Q: The target is the ribonuclease P protein component from Ahrensia: MMRKRAEFLSARNGVRATAKALRCEAQIVGENRDHPRIGFTVTKKNGNAVKRNRIKRRMRAAIQSAKNLKMRDGNNYVFIAKPNALTVPFVTLQSDIADLIRKSHKRLDVRPAAHNAKPDV

The starting antibody Fv is: VH: EVQLVESGGGLVQPGGSLRLSCAASGFTSYLYPVHWVRKAPGKGLEWVARISGNSGTTRYADSVKGRFTISADTSKNTAYLQMNSLRAEDTAVYYCSRSDLLLYYYMEYWGQGTLVTVSS VL: DIQMTQSPSSLSASVGDRVTITCRASQDVENEVAWYQEKPGKAPKLLIYSATSLESGVPSRFSGSRSGTDFTLTISSLQPEDFATYYCQQYYSRPRTFGQGTKVEIK

Predicted complex (target, then binder):
């Protein structure tokens, strides 16, 4: 999981995709990594700490159980909760994650200049 | 209870082959990466291979590339390590490991290990 | 390859001692370092992940810290079950690499 603020900020400057309950910001890191990196963002606009922690737990569970995820080792993916992420059916979160990854890859694959651009940090 | 059980180790001559199995039980999903790690006599742990459960992507240590093949059968909850052209330096206890969490790529769960001895 | 240089290679300690094991990465690995415990005849066991996070079910006497590329495993008060070999591992970059191990023995 992504653990540094600088790593999260880099993902914000990548490509973006949107689904029913989630959004995704994805970036090619371009390093010899042995795994993708995944982050979750749930802002205070989604509710109090109890609600936000529940949303994070639902998002983590959805990605753990989602099938046919084709995440790439050299990529960072930040999943951002929309307000309805607390209440949508769990299968919607699973399908959103898969859809966001596919959409992100399509956009990354057609943006070679953006793929080589890094934030100034 | 989460368990990983390796099997298939044994004594083999140089140039021979063995197939190791890693059977998993108690996991909610078998799509997560599986690793093989070995410990040779008098040496430390060495990562050998990985298969990504979600993509089937494989990675190998340089010392085993072209000789070892990692695979998985999700219908049997089992990963395999096919070891060909075995050498004396491949003698080790072989462990399989995986995480229950896709988000965390450290080696959370480990099997008990299976001994491979390559000797003439 | 990123080398993980672990020290000491062995140490002798008594029950109740504070034990410190260090591991230096040859390059920046961020916080993607784990610590494992290995006992004879048993599988390795995860203790610490992400440099400082304690794995579930691991006693709180274990802790991890990071300063740049220097990583430390600390056992605050050694118990009889803690006599084992300990390994650091980076999982930041291919190939994943372990330190050479530290054997903690009874004094």
């Amino acid at each position: 999981m992504m653990r540094k603020r600088a790593e999260f900020l880099s993902a914000r400057n990548g490509v973006r995709a949107t689904a029913k309950a989630l959004r995704c910001e994805a970036q090619i890191v371009g390093e010899n990594r042995d795994h993708p990196r995944i982050g979750f963002t749930v802002t205070k606009k989604n509710g109090n700490a109890v609600k936000r922690n529940r949303i994070k737990r639902r998002m983590r569970a959805a990605i753990q159980s989602a099938k046919n995820l084709k995440m790439r080792d050299g990529n960072n993916y930040v999943f951002i909760a929309k307000p309805n992420a607390l209440t949508v059916p769990f299968v919607t979160l699973q399908s959103d994650i898969a859809d966001l990854i596919r959409k992100s890859h399509k956009r990354l694959d057609v943006r070679p200049a953006a793929h080589n651009a890094k934030p100034d940090v | 209870e989460v368990q990983l059980v390796e099997s298939g180790g044994g004594l083999v001559q140089p140039g021979g082959s063995l197939r190791l199995s890693c059977a998993a039980s108690g996991f909610t999903s078998y799509l997560y990466p599986v690793h093989w790690v070995r410990k040779a006599p008098g040496k430390g742990l060495e990562w050998v291979a990985r298969i990504s459960g979600n993509s089937g992507t494989t990675r190998y240590a340089d010392s085993v590339k072209g000789r070892f093949t990692i695979s998985a059968d999700t219908s049997k909850n089992t990963a395999y390590l096919q070891m060909n052209s075995l050498r004396a330096e491949d003698t080790a206890v072989y462990y399989c490991s995986r995480s229950d969490l896709l988000l965390y790529y450290y080696m959370e769960y480990w099997g008990q290990g299976t001994l491979v001895t390559v000797s003439s | 390859d990123i080398q993980m240089t672990q020290s000491p290679s062995s140490l002798s300690a008594s029950v109740g001692d504070r034990v410190t094991i260090t591991c230096r990465a040859s390059q920046d690995v961020e916080n993607e370092v784990a610590w494992y415990q290995e006992k004879p005849g048993k599988a390795p066991k995860l203790l610490i992940y992400s440099a400082t996070s304690l794995e579930s079910g691991v006693p709180s006497r274990f802790s991890g810290s990071r300063s740049g590329t220097d990583f430390t495993l600390t056992i605050s008060s050694l118990q009889p079950e803690d006599f084992a070999t300990y390994y650091c591992q980076q999982y930041y970059s291919r190939p994943r690499t372990f330190g050479q191990g530290t054997k903690v023995e009874i004094k």

A: All structures and effects on binding here are computed rather than measured, and may be mistaken.

Q: Numbering each chain sequentially, what does the first trial, heavy-chain Leu103→Asp + light-chain Arg94→Asn, do?

A: Leu103 rests against target Ile38, Phe40 and Arg60 and hydrogen-bonds to Met1; Arg94 touches target Asn32, Arg33 and Asp34 and salt-bridges Asp73. Predicted affinity is lower, so the start remains the running best. The binder shifts, Asp103 pairs with target Arg3, and Asn94 lacks the salt bridge. Lost hydrophobic contact may matter, but either edit could be responsible.

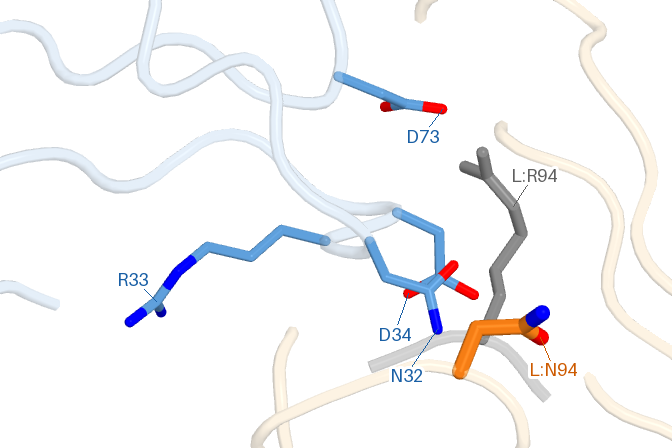
Light-chain Arg94→Asn, with the old side chain gray, the new one orange, and target Asn32, Arg33, Asp34 and Asp73 blue. The close-ups each come from a single predicted structure, whose polar contacts are dashed; the description keeps to bonds found in a majority of the models.

Q: What about light-chain Asn31→Asp + Arg94→Tyr?

A: Asn31 has no stable contact, while Arg94 reaches target Asn32 through Asp34, plus Asp73. The pair is predicted to be very harmful. No reliable binding arrangement emerges, so contacts cannot explain why.

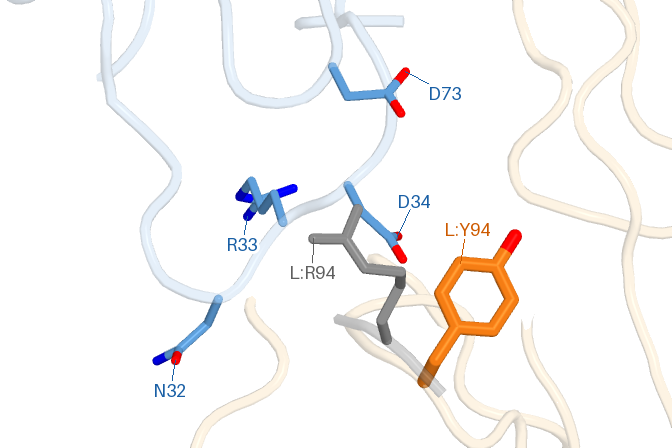
Light-chain Arg94→Tyr beside target Asn32, Arg33, Asp34 and Asp73.

Q: And heavy-chain Tyr32→Trp + Ser55→Tyr?

A: Tyr32 lies against target Gln64 and hydrogen-bonds to its backbone; Ser55 grazes target Lys70. Predicted affinity is about the same, and neither edit is kept. Trp32 loses the hydrogen bond, while Tyr55 covers target Pro36, Lys70 and Met71. The loss and gain may cancel.

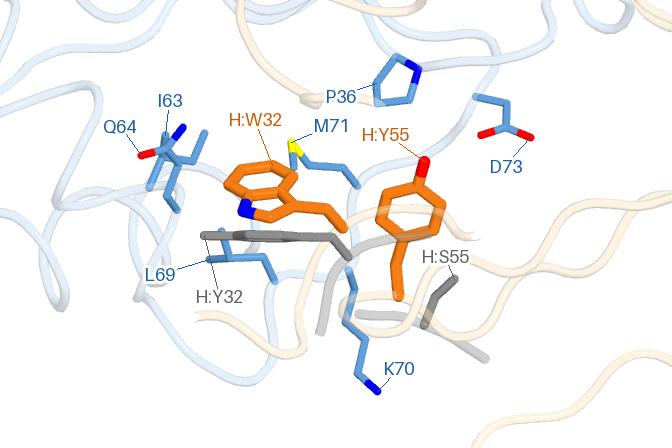
Heavy-chain Tyr32→Trp + Ser55→Tyr near target Pro36, Gln64, Lys70 and Met71.

Q: How does heavy-chain Arg50→Trp fare?

A: Arg50 forms salt bridges with target Asp34 and Asp73. Predicted affinity is far lower. The variant cannot be placed with confidence, but a bulky neutral ring probably suits these acids poorly.

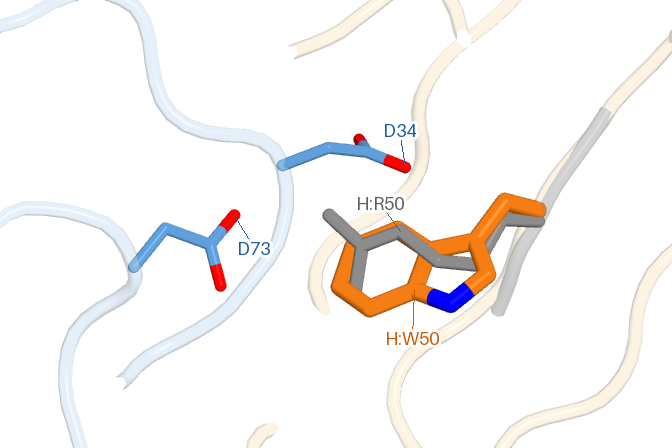
Heavy-chain Arg50→Trp, overlaid on the earlier design's pose, with target Asp34 and Asp73.

Q: What does light-chain Arg94→Asn do alone?

A: It replaces the arginine spanning target Asn32 through Asp34 and Asp73. The edit is predicted to be helpful and joins the running best. Asn94 retains only its backbone's hydrogen bonds to target Asn32, so the contacts do not explain the gain. The result does implicate heavy-chain Leu103→Asp in the first trial's decline.

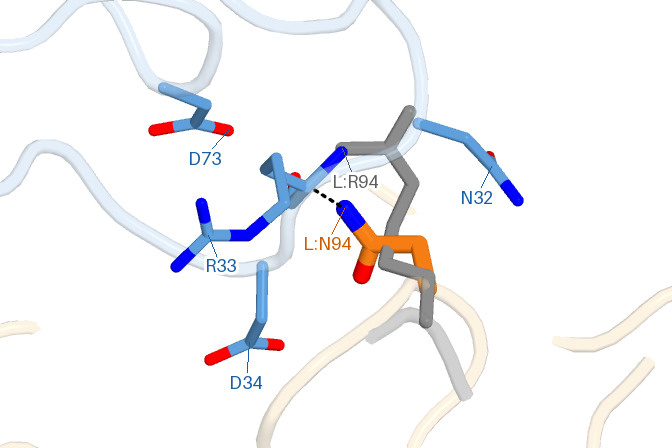
Light-chain Arg94→Asn with target Asn32, Arg33, Asp34 and Asp73.

Q: And light-chain Ser93→Thr?

A: Ser93 hydrogen-bonds to both the backbone and side chain of target Asn32. Predicted affinity is lower than the running best's. Thr93 keeps just the bond to the backbone, and heavy-chain Leu102 and Leu103 lose some packing, though new contacts form elsewhere. Threonine's branch, close to the main chain, may fit awkwardly.

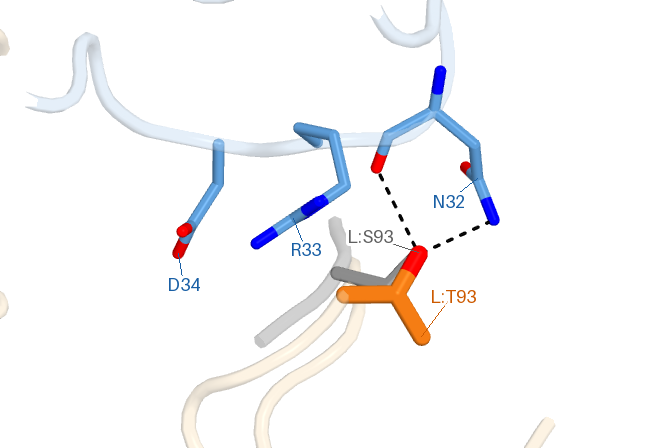
Light-chain Ser93→Thr beside target Asn32, Arg33 and Asp34.

Q: What happens with heavy-chain Tyr105→Asn + light-chain Asn94→Arg?

A: Tyr105 sits against target His35 and Pro36, and Asn94 bonds to target Asn32. Together the edits are predicted to be very harmful. Asn105 hydrogen-bonds to target His35 but loses Pro36, while Arg94 contacts target Glu31 through Asp34. Undoing the earlier gain probably costs something, and removing the aromatic ring may add to that.

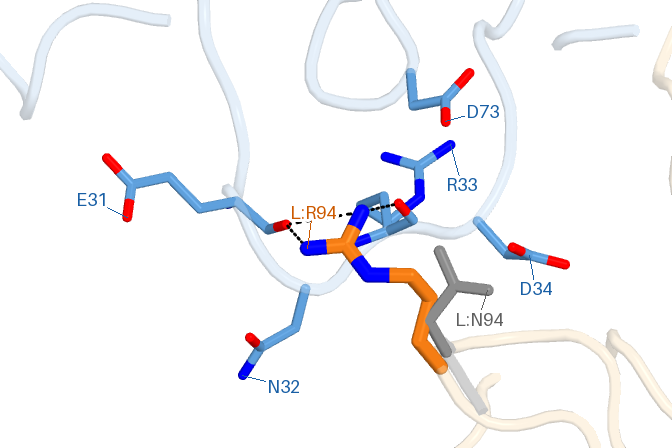
Light-chain Asn94→Arg with target Glu31 through Asp34, and Asp73.

Q: What about heavy-chain Pro33→Tyr?

A: Pro33 makes no lasting contact with the target. Predicted affinity is higher, and the edit is carried forward. Tyr33 leans on target His35 and hydrogen-bonds to target Asp73 and the Asp34 backbone. Heavy-chain Tyr30 and Leu31 also gain contacts, while Leu102 and Leu103 lose some. A hydroxyl-tipped ring seems to reach polar partners that proline cannot.

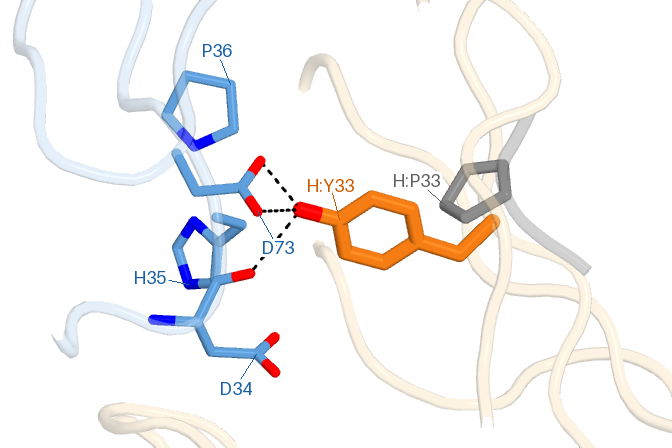
Heavy-chain Pro33→Tyr among target Asp34, His35, Pro36 and Asp73.

Q: And heavy-chain Tyr30→Asp, in the same loop?

A: Tyr30 shares a backbone hydrogen bond with target Gln64 and lies along Ser65 and Lys67. This trial gives much lower predicted affinity. Asp30 bonds only to the target Asn68 backbone, and heavy-chain Arg59 loses its salt bridge to target Asp73. The ring may help seat the loop against the end of the target helix.

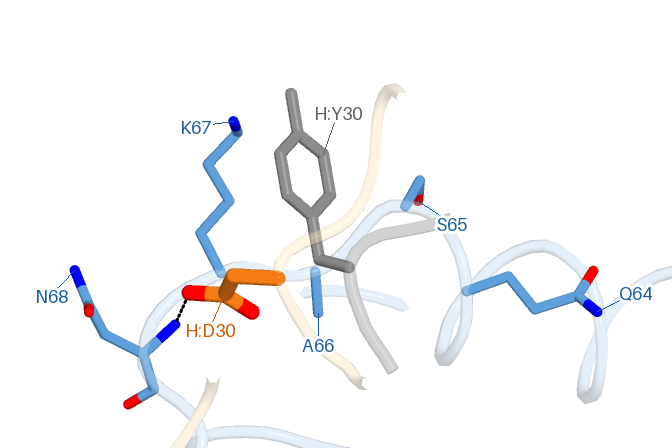
Heavy-chain Tyr30→Asp alongside target Gln64 through Asn68.

Q: How about heavy-chain Leu31→Ile + Ser55→Thr?

A: Leu31 nestles against target Ile63, Gln64 and Met71; Ser55 touches and hydrogen-bonds to target Lys70. These edits are predicted to be strongly harmful. Ile31 meets target Leu69 instead, Thr55 only brushes target Met71, and heavy-chain Leu103 loses its bond to target Met1. Both new side chains branch near the backbone, which may spoil the fit, but their effects cannot be separated.

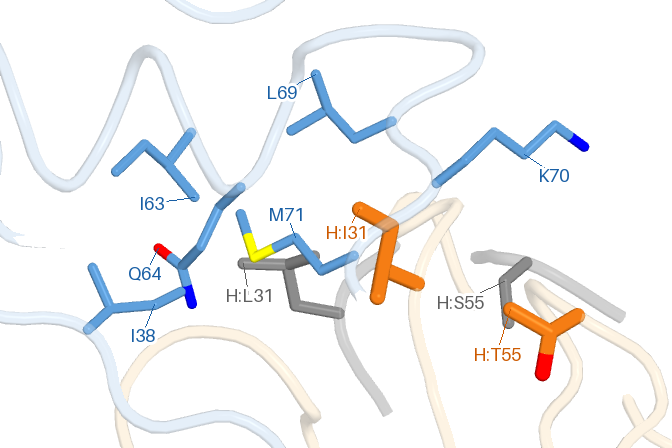
Heavy-chain Leu31→Ile + Ser55→Thr near target Ile63, Gln64, Leu69, Lys70 and Met71.

Q: What does heavy-chain Leu103→Asp + light-chain Ser93→Leu do?

A: In the running best, Leu103 has only a backbone bond to target Met1, and Ser93 bonds to the target Asn32 backbone. The pair is predicted to be helpful, and both edits are kept. Asp103 preserves its bond and adds a salt bridge to target Arg60, while Leu93 rests on target Arg33. Unlike in the first trial, Leu103 has no packing to lose, which may make a charge acceptable there. Neither edit can be credited alone.

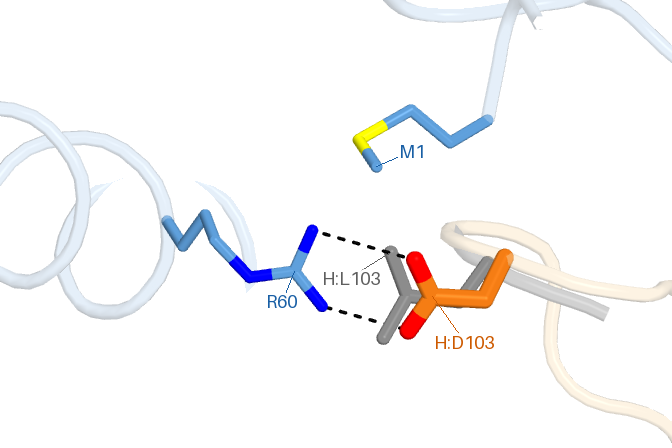
Heavy-chain Leu103→Asp with target Met1 and Arg60.

Q: How does heavy-chain Tyr30→Asp fare on this background?

A: Tyr30 now covers target Ser65, Ala66 and Lys67, still bonding to Gln64. Predicted affinity is lower. Asp30 again reaches only the target Asn68 backbone, suggesting that a short acid cannot replace the ring's broad surface.

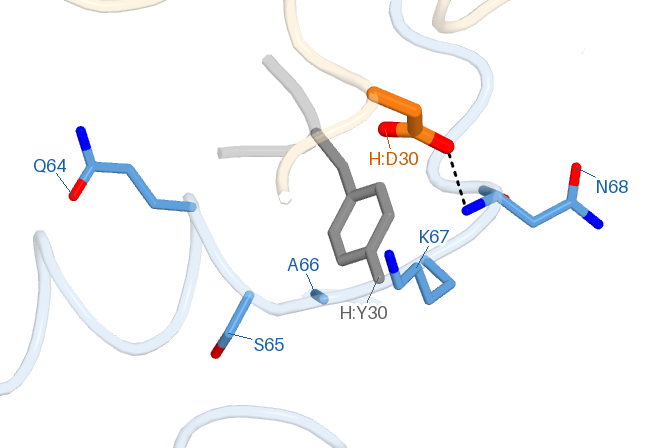
Heavy-chain Tyr30→Asp beside target Gln64 through Asn68.

Q: And heavy-chain Arg50→Glu?

A: Arg50 now bonds to the target Asp34 backbone and salt-bridges target Asp73. Reversing its charge is predicted to be very harmful. No dependable pose results, but repulsion by those acids is plausible. Both glutamate and the earlier tryptophan remove a positive charge that this patch seems to need.

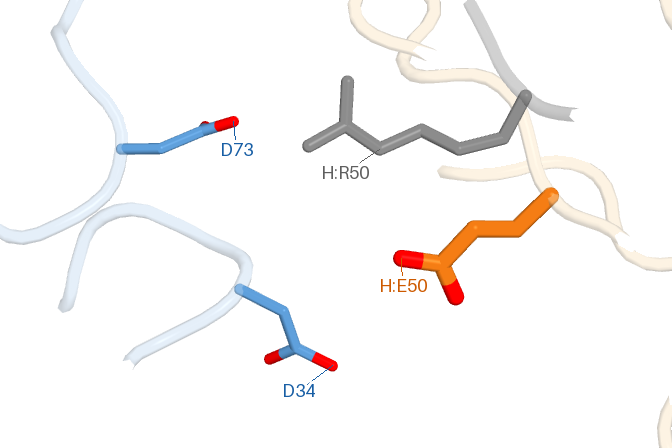
Heavy-chain Arg50→Glu with target Asp34 and Asp73.

Q: What about heavy-chain Asn54→Gly + Thr57→Val?

A: Asn54 touches target Leu69 and bonds to the Lys70 backbone; Thr57 hardly reaches target Asp73. The edits are predicted to be harmless but bring no gain, so the running best stands. Gly54 only skims target Asn68 through Lys70, and Val57 has no consistent contact, suggesting that the original side chains contribute little.

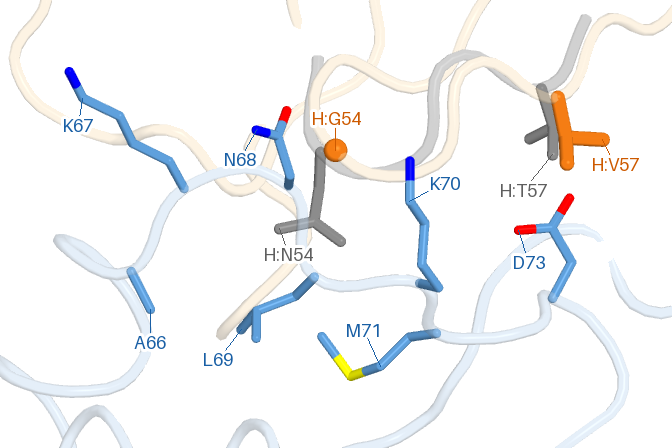
Heavy-chain Asn54→Gly + Thr57→Val near target Asn68, Leu69, Lys70 and Asp73.

Q: Which design is best overall?

A: It carries heavy-chain Pro33→Tyr + Leu103→Asp and light-chain Ser93→Leu + Arg94→Asn. Its predicted affinity is far higher than the start's, and its interface is modelled with confidence.

Its sequence is: VH: EVQLVESGGGLVQPGGSLRLSCAASGFTSYLYYVHWVRKAPGKGLEWVARISGNSGTTRYADSVKGRFTISADTSKNTAYLQMNSLRAEDTAVYYCSRSDLLDYYYMEYWGQGTLVTVSS VL: DIQMTQSPSSLSASVGDRVTITCRASQDVENEVAWYQEKPGKAPKLLIYSATSLESGVPSRFSGSRSGTDFTLTISSLQPEDFATYYCQQYYLNPRTFGQGTKVEIK

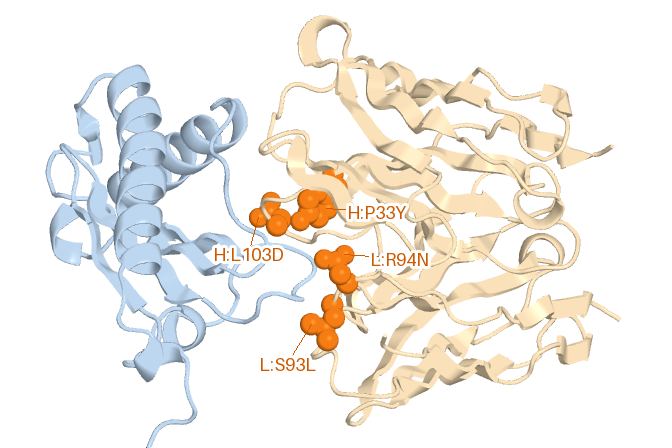
The final complex, with the target pale blue, the binder pale orange, and side chains that differ from the start as orange spheres.

Q: What does this target want from a binder?

A: Around target Asp34, His35 and Asp73, the predictions favor positive charge at heavy-chain 50, tyrosine at heavy-chain 33 and probably an aromatic ring at heavy-chain 105. Along target Ile63 through Lys67, they favor packing by heavy-chain Tyr30 and perhaps Leu31. Near target Asn32, light-chain 94 does better as asparagine than arginine. Heavy-chain Asp103 facing target Arg60 and light-chain Leu93 on target Arg33 are favored together, with heavy-chain Tyr33 in place. Light-chain Glu30, Glu32 and Arg96 add modelled salt bridges that no trial tests.

The predictions argue against tryptophan or glutamate at heavy-chain 50, aspartate at heavy-chain 30, threonine at light-chain 93, and heavy-chain Ile31 combined with Thr55. They also suggest caution in trading a leucine for a charge while it still covers hydrophobic target residues.